# Shaping a nanobody against a MobA-like NTP transferase domain

The target was a bacterial MobA-like NTP transferase domain-containing protein: MKALLLAAGKGTRISRYLGGNPKCTVNIGDEILIRYTVSLLKKKGINDIGIVLGYQDDVIKEVLSDEKAINFFYNPFYEITNSLASAWFARDFIDDDMLIMNADVFLEEALLDDILNCKISPVLFSDETRKEEADFKLFYKDGLLIDYGKELEVEKTTGEYIGVVTFNKSFVETFKTNMCKMIREKKYSMWWENILYELIGKQDINVQNIENRFWAEVDYIEDYERILKFRKYNINYNIAIEKKK

The starting nanobody, numbered sequentially along its chain: QVQLVESGGGSVQAGGSLRLSCAASGYTFLINSMGWFRQAPGKEREGVAALTVRGGSTYYADSVKGRFTVSLDNAKNTVYLQMNSLKPEDTALYYCAANHFEIAFFSTEEFAAYWGQGTQVTVSA

Co-folded model of the target and the binder:
């Protein structure tokens, strides 16, 4: 299985506080997010790792400078395109069983284990505990995707998309054919996930619930705080609380 | 990795001065704020002073305003805390802290991504 991390994006709600550094370079307690993700993938036996760069590519390369065997791809048009175009620059890497994810997402180890053990293909991963607070919403029944989007009504929301997709090698031709078609149609502003969304009603697109596993996208300082709390960064905080007693 | 190393702690009489230094190494280009926390015996760790690396904005706790000055030498990746008119109440273990965020105020230690080991400051009456 190969993993592809999409790290080309610029501009988020937290970016103004990062002094121009990419979101995936924040420290999540004891490690930088992108380094944590790469190390975790390698720990799970995924050694073929691609990263699509764009915004501040030198920063990401520097924090990964001691990591061996990383395939870097570059979207030079990251200011005027979205993640579909980024995925296209890595199209020749997409030739095996794939895990494709956004680089600004934190996954706990047990969640990655569940993702890698999932036998369904293609599959998006969803958090059913998040509906009213969900950003990117999914509507699905019996594990099959029906509708999607940020504007989806809460009553039609089954869960929040976590920014991770897997598929087996047999889906690669369909994925790349649809991706290249969308690029020829000049859909440069679309997300890479739209490659799957355009197949709704044409073939089954699976959705798997993450069953109370922890994940977070780094968009607000509050998201960063949630990650630190989960990773037991509060060990020192808990010590201070005990000393107050 | 980012590493922070404090120096310049020691003992001084009340009314005296000390200058603390904190040298950053490793991925220093990720640091957008630096500052100082302190912990007195039996008390919680508290923010003392901080600055933003690019904007140069500063923060001071009310208890140190007008006595302490935080400054940065970008060429050396070193933040300084000049402590003047020291009081016995300033006795504490002083920690250097840094973060990825361009925020001069460390409202809680939760925002600090990197910590030094601490340097002791003792002010005798």
């Amino acid at each position: 299985m190969k993993a592809l991390l999409l790290a080309a994006g610029k501009g988020t709600r937290i970016s103004r506080y990062l002094g121009g550094n990419p979101k995936c370079t924040v420290n999540i307690g004891d490690e930088i997010l992108i380094r944590y993700t790469v190390s975790l993938l390698k720990k799970k036996g995924i050694n073929d790792i691609g990263i699509v760069l764009g915004y501040q590519d030198d920063v990401i390369k520097e924090v990964l400078s001691d990591e061996k065997a990383i395939n870097f791809f570059y979207n030079p048009f990251y200011e005027i395109t979205n993640s579909l175009a980024s995925a296209w620059f890595a199209r020749d890497f997409i030739d095996d069983d794939m895990l494709i994810m956004n680089a600004d997402v934190f996954l706990e180890e047990a969640l990655l284990d569940d993702i890698l053990n999932c036998k369904i293909s293609p599959v998006l991963f969803s958090d059913e505990t998040r509906k009213e607070e969900a950003d990117f919403k999914l509507f699905y029944k019996d594990g099959l995707l029906i509708d999607y989007g940020k504007e989806l009504e809460v009553e039609k929301t089954t869960g929040e998309y976590i920014g991770v997709v897997t598929f087996n090698k047999s889906f690669v031709e369909t994925f790349k054919t649809n991706m290249c078609k969308m690029i020829r149609e000049k859909k440069y502003s679309m997300w890479w996930e739209n490659i799957l969304y355009e197949l709704i009603g044409k073939q089954d697109i699976n959705v798997q619930n993450i069953e109370n596993r922890f994940w977070a996208e780094v968009d607000y300082i509050e998201d960063y705080e949630r990650i630190l709390k989960f990773r037991k960064y509060n060990i020192n905080y808990n010590i201070a609380i005990e000393k107050k007693k | 990795q980012v590493q922070l190393v404090e120096s310049g702690g020691g003992s001084v009489q009340a009314g005296g001065s000390l200058r603390l230094s904190c040298a950053a190494s490793g991925y220093t280009f990720l640091i957008n704020s630096m500052g100082w926390f302190r912990q007195a015996p039996g008390k919680e760790r508290e923010g003392v002073a901080a600055l933003t690396v690019r904007g140069g904005s500063t923060y001071y706790a009310d208890s140190v305003k007008g006595r302490f000055t935080v400054s940065l030498d970008n060429a050396k990746n070193t933040v300084y805390l000049q402590m003047n008119s020291l009081k016995p109440e300033d006795t504490a273990l002083y920690y250097c802290a840094a973060n990825h965020f361009e925020i001069a105020f460390f409202s809680t230690e939760e925002f600090a991504a990197y910590w030094g080991q601490g340097t002791q400051v003792t002010v005798s009456a």

All structures and binding outcomes here were predicted computationally, and none has been measured.

## CDR1 and CDR3 around target Tyr17 and Leu18

The E102Q design was set against the starting nanobody, and its predicted binding was about the same. Binder Glu102, in CDR3, lay against target Tyr17 and formed a backbone-to-backbone hydrogen bond with it. Gln102 did both too, suggesting that the negative charge mattered little. The starting sequence remained the parent, the best design so far.

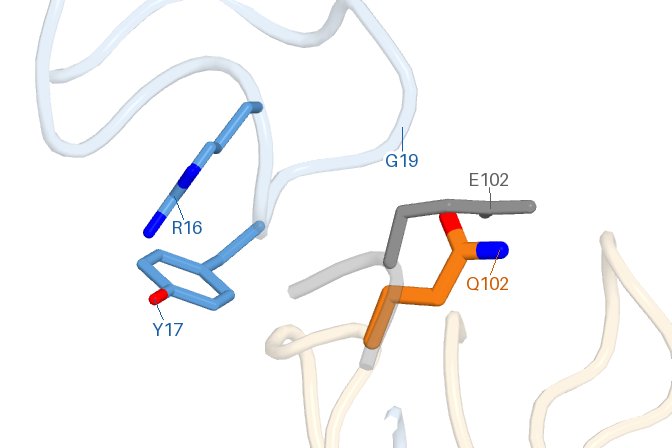
E102Q beside target Arg16, Tyr17 and Gly19, with the old side chain in gray, the new one in orange and target residues in blue. Dashes in these pictures mark polar contacts in a single prediction; some don't hold up in repeat predictions, and the text doesn't count them.

Next came F29E/N32Y/I103L/A113D, which was predicted to bind far worse. In the parent's CDR1, Phe29 rested on target Val59, Glu62 and Val63, while binder Asn32 hydrogen-bonded to the backbone of target Leu18. Binder Ile103 and Ala113 touched target Tyr17 and Asn27, respectively. A glutamate facing valines and another glutamate seemed a poor match, but the design could not be placed reliably enough to check.

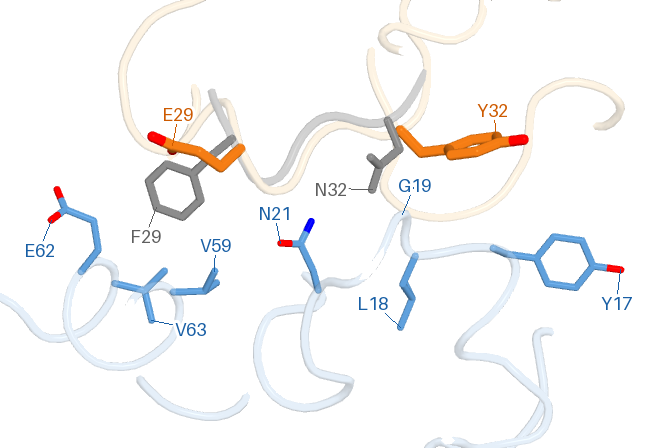
F29E and N32Y overlaid on the parent's pose, near target Leu18, Val59, Glu62 and Val63.

What Y27T/F29V/N32Y/I103N did was sharply reduce predicted binding. It shrank the binder's aromatic Tyr27 and Phe29, which together had covered target Ile32, Val59 and Val63. It also replaced binder Asn32 and put a polar residue beside target Tyr17. Lost hydrophobic cover may have contributed, though no trustworthy complex emerged.

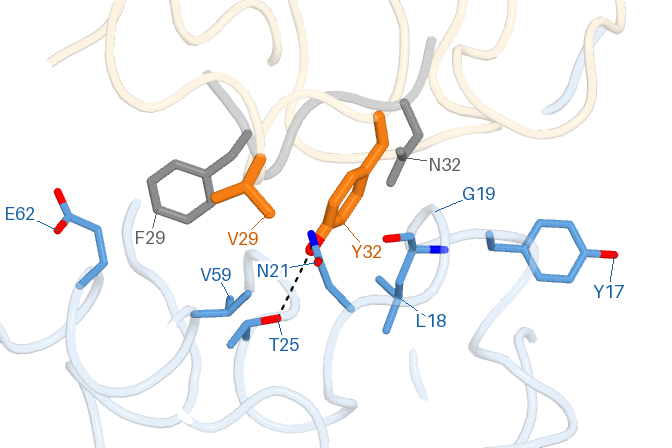
N32Y and F29V near target Leu18, Gly19, Val59 and Glu62.

In silico, L30Q/N32M/F101R lowered affinity steeply. Binder Leu30 had leaned on target Asn21 and Ile32, and binder Phe101 had nestled among target Ile14, Tyr17, Leu18 and Tyr224. Such a greasy pocket would probably resist a charged arginine. However, the new arrangement was uncertain, and methionine could not have reproduced binder Asn32's side-chain hydrogen bonding either.

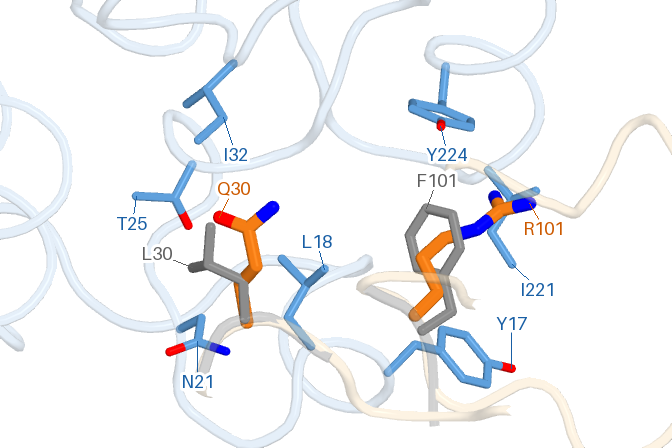
F101R and L30Q overlaid on the parent's pose, among target Tyr17, Leu18, Asn21, Ile32 and Tyr224.

## The loops facing target Tyr224, Val63 and Asn27

Compared with the parent, N99S showed superior predicted binding. Binder Asn99, in CDR3, had only grazed target Tyr224, and Ser99 made no lasting contact, so the contacts did not explain the gain. Perhaps the smaller side chain let the loop settle more comfortably. This design became the parent.

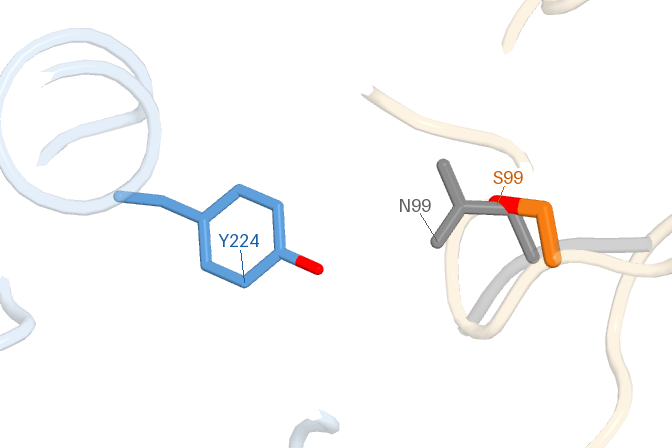
N99S beside target Tyr224.

With Y27L/N32L/E102S/E109D, the nanobody was expected to bind far worse. Binder Tyr27 and Asn32 had hydrogen-bonded to the target backbone at Val63 and Leu18, which leucine side chains cannot do. Binder Glu102 had held target Tyr17 through its backbone, and binder Glu109 had no regular partner. That cast suspicion on the CDR1 mutations, although there was no dependable structure to confirm it.

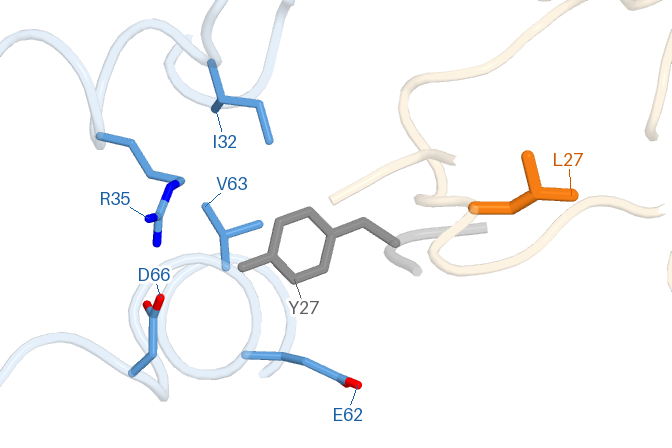
Y27L overlaid on the parent's pose, near target Ile32, Arg35 and Val63.

The effect of H100Q/E102L/A104E/A112I was to boost predicted binding. Like the histidine before it, binder Gln100 hydrogen-bonded to the backbone of target Thr25 and Asn27. Binder Leu102 kept the backbone bond to target Tyr17 and added packing that the parent lacked, while positions 104 and 112 stayed out of regular contact.

Elsewhere, binder Leu30 reached target Thr25, binder Phe101 reached target Val26, and binder Tyr114 gained a hydrogen bond to target Asn27. The fit seemed snugger overall, with no single mutation clearly responsible. All four were carried forward.

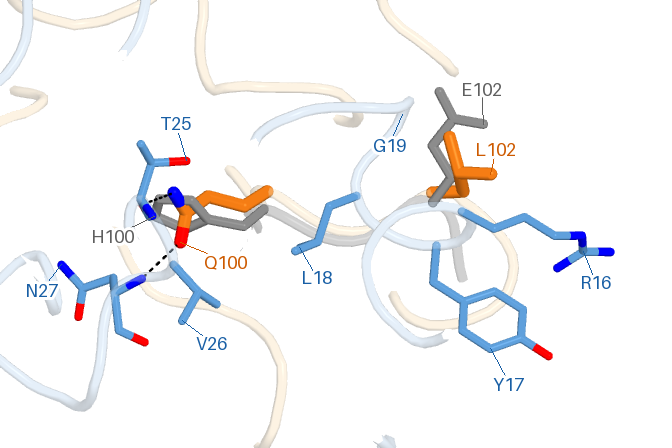
H100Q and E102L with target Tyr17, Thr25, Val26 and Asn27.

## CDR3 and the helix bearing target Ile221

Modelling indicated that F105Y should greatly lower affinity. Binder Phe105 sat against target Tyr17 and Ile221, and so did Tyr105. The losses lay elsewhere: binder Gln1's hydrogen bond to target Glu31, and the packing of binder Leu30 and Glu110 on target Thr25 and Glu225. The added hydroxyl may have been awkward in this hydrophobic spot, but the local contacts did not account for so large a drop.

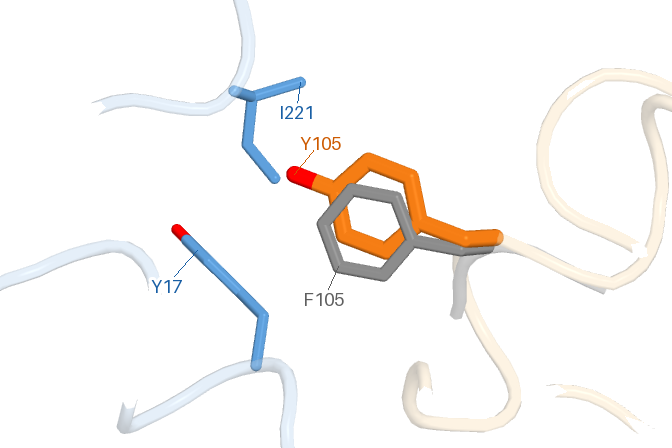
F105Y against target Tyr17 and Ile221.

Set against the parent, N32P/L102A/F105L/F111I was computed to be far inferior. Binder Pro32 touched target Gly19 instead of bonding to Leu18. Binder Ala102 kept only its backbone bond to target Tyr17, and binder Leu105 fell out of contact. Binder Phe111 had covered target Ile221, Tyr224 and Glu225; isoleucine traded Glu225 for Ile235. The nanobody shifted, and new contacts, including a hydrogen bond from its Gln100 to target Tyr224, apparently did not compensate.

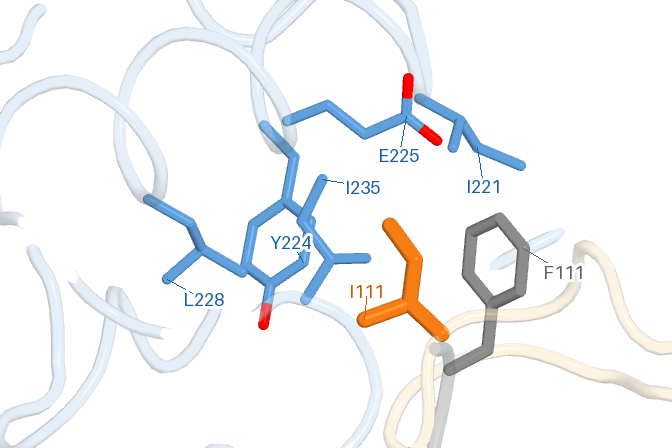
F111I among target Ile221, Tyr224, Glu225 and Ile235.

As for R54K/I103V/S107P/E110L, it was predicted to bind about the same. Binder positions 54, 103 and 107 had no persistent target partners before or after. Binder Leu110 removed a like-charge pairing with target Glu225 and lay along Glu225, Leu228 and Lys232, while binder Leu30 lost target Thr25. Sensible local chemistry brought no net gain, and the parent stayed.

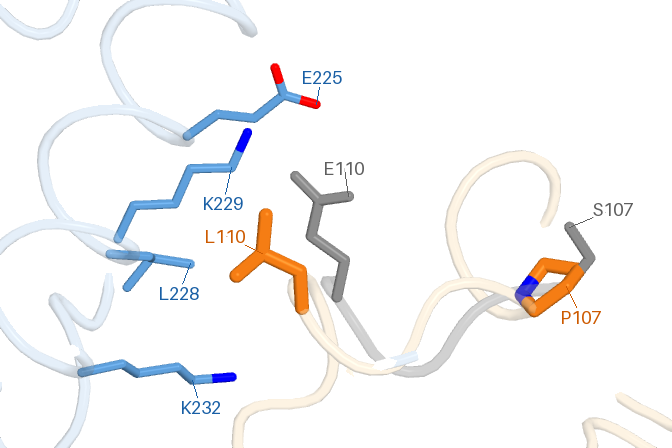
E110L and S107P near target Glu225, Leu228 and Lys232.

## From target Val63 across to Tyr17

Y27W/L102Y/F105E/F111D reduced modelled binding. Binder Trp27 spread over target Ile32, Arg35, Glu62 and Val63 but gave up the hydrogen bond to Val63. Binder Tyr102 retained just the backbone bond to target Tyr17. The binder's new Glu105 and Asp111 both disengaged, plausibly because carboxylates suited neither the target's hydrophobic Ile221 nor its acidic Glu225.

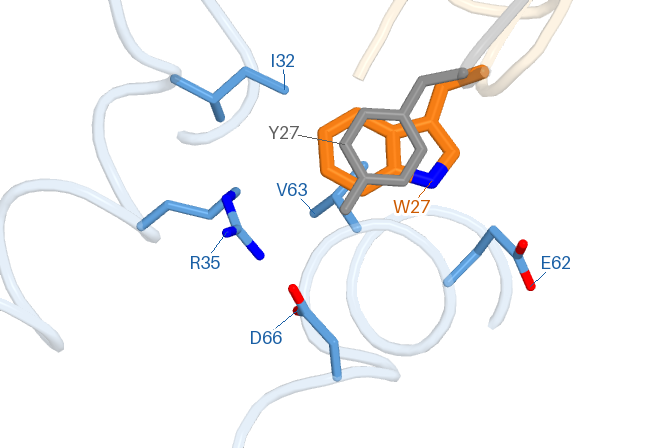
Y27W with target Ile32, Arg35, Glu62 and Val63.

In silico, S33A/T52S/L102I raised affinity. Binder positions 33, in CDR1, and 52, in CDR2, had no sustained target contact in either form, and binder Ile102 engaged target Tyr17 just as leucine had. The contacts left this gain unexplained, though subtle changes in loop shape were one possibility. All three mutations passed into the new parent.

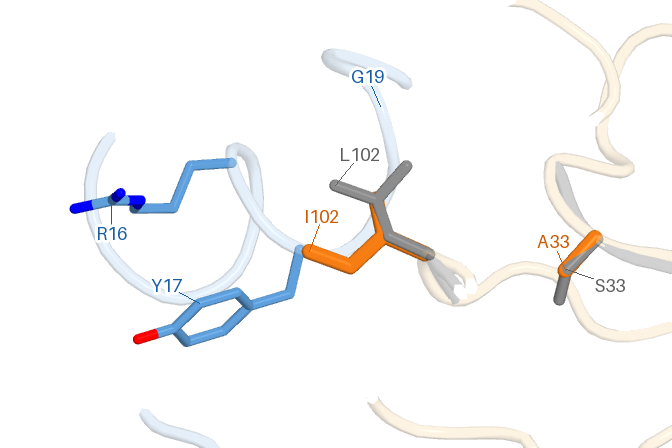
L102I and S33A with target Arg16, Tyr17 and Gly19.

Next to that parent, F29H/N32Y/F105L/F111Y had much weaker predicted binding. Binder His29 exchanged packing on target Val59, Glu62 and Val63 for hydrogen bonds to Asn21 and Glu62. Binder Tyr32 touched target Gly19 but lost the Leu18 bond, and binder Leu105 let go of target Ile221. Binder Tyr111 kept its packing and added a hydrogen bond to target Glu225. The new polar contacts seemed a poor trade for those lost.

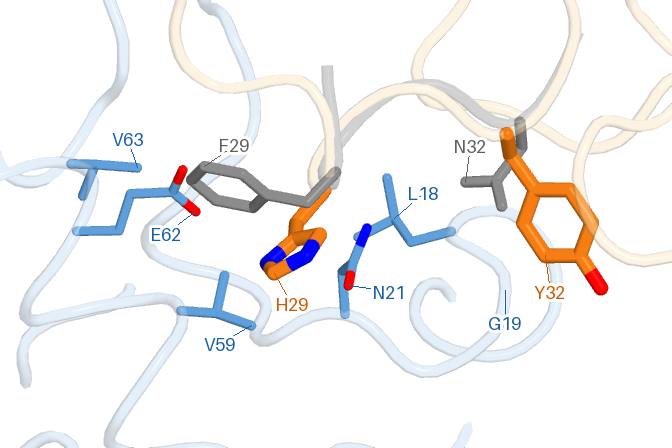
F29H and N32Y near target Leu18, Gly19, Asn21 and Glu62.

The L30Y/N32T/Q100E/E110Y design was expected to bind far worse. In the parent, binder Leu30 fitted against target Asn21 and Thr25, binder Asn32 and Gln100 bonded to the target backbone, and binder Glu110 sat by target Glu225. The tyrosines added bulk, threonine shortened the reach, and glutamate lacked glutamine's side-chain hydrogen-bond donor. With no credible binding geometry, these possible causes could not be separated.

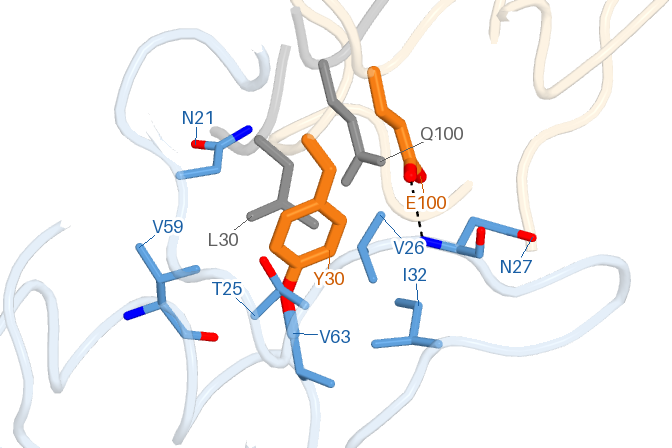
L30Y and Q100E near target Asn21, Thr25, Val26 and Asn27.

## The whole interface

The best design combined S33A/T52S/N99S/H100Q/E102I/A104E/A112I. It was predicted to bind far better than the start, with a confidently modelled interface.

Its sequence: QVQLVESGGGSVQAGGSLRLSCAASGYTFLINAMGWFRQAPGKEREGVAALSVRGGSTYYADSVKGRFTVSLDNAKNTVYLQMNSLKPEDTALYYCAASQFIIEFFSTEEFIAYWGQGTQVTVSA

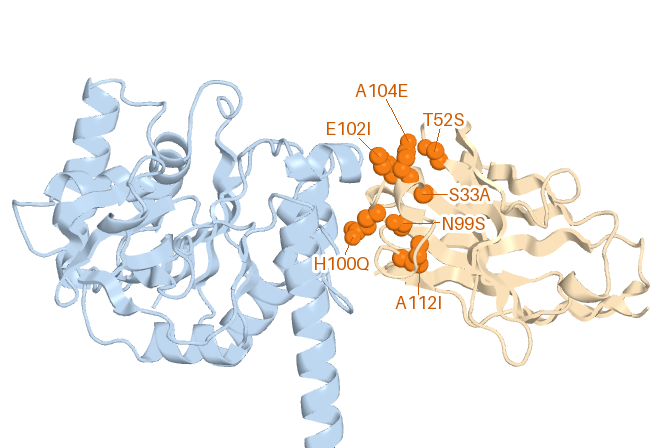
The final complex, with the target in pale blue, the binder in pale orange and side chains that differ from the start as orange spheres.

The predictions favored aromatic side chains over the target's hydrophobic patches. Binder Tyr27 and Phe29 covered the area around target Val63, binder Phe101 filled the pocket by target Leu18 and Tyr224, and binder Phe105 and Phe111 met target Ile221. Of these aromatics, only Phe105 was mutated alone, and even tyrosine was strongly disfavored there.

They also favored amides that reached the target backbone, at binder Asn32 and Gln100, although histidine made the same bonds at 100. Every design that replaced Asn32 fared far worse, always alongside other mutations. Binder Leu30 supplied packing by target Asn21, and serine was preferred to asparagine at binder position 99. Position 102 kept its backbone bond to target Tyr17 with varied side chains, isoleucine being the one in the best design.

On these predictions, the changes to avoid were replacing binder Asn32, shrinking the interface aromatics, and putting polar or charged groups in their place.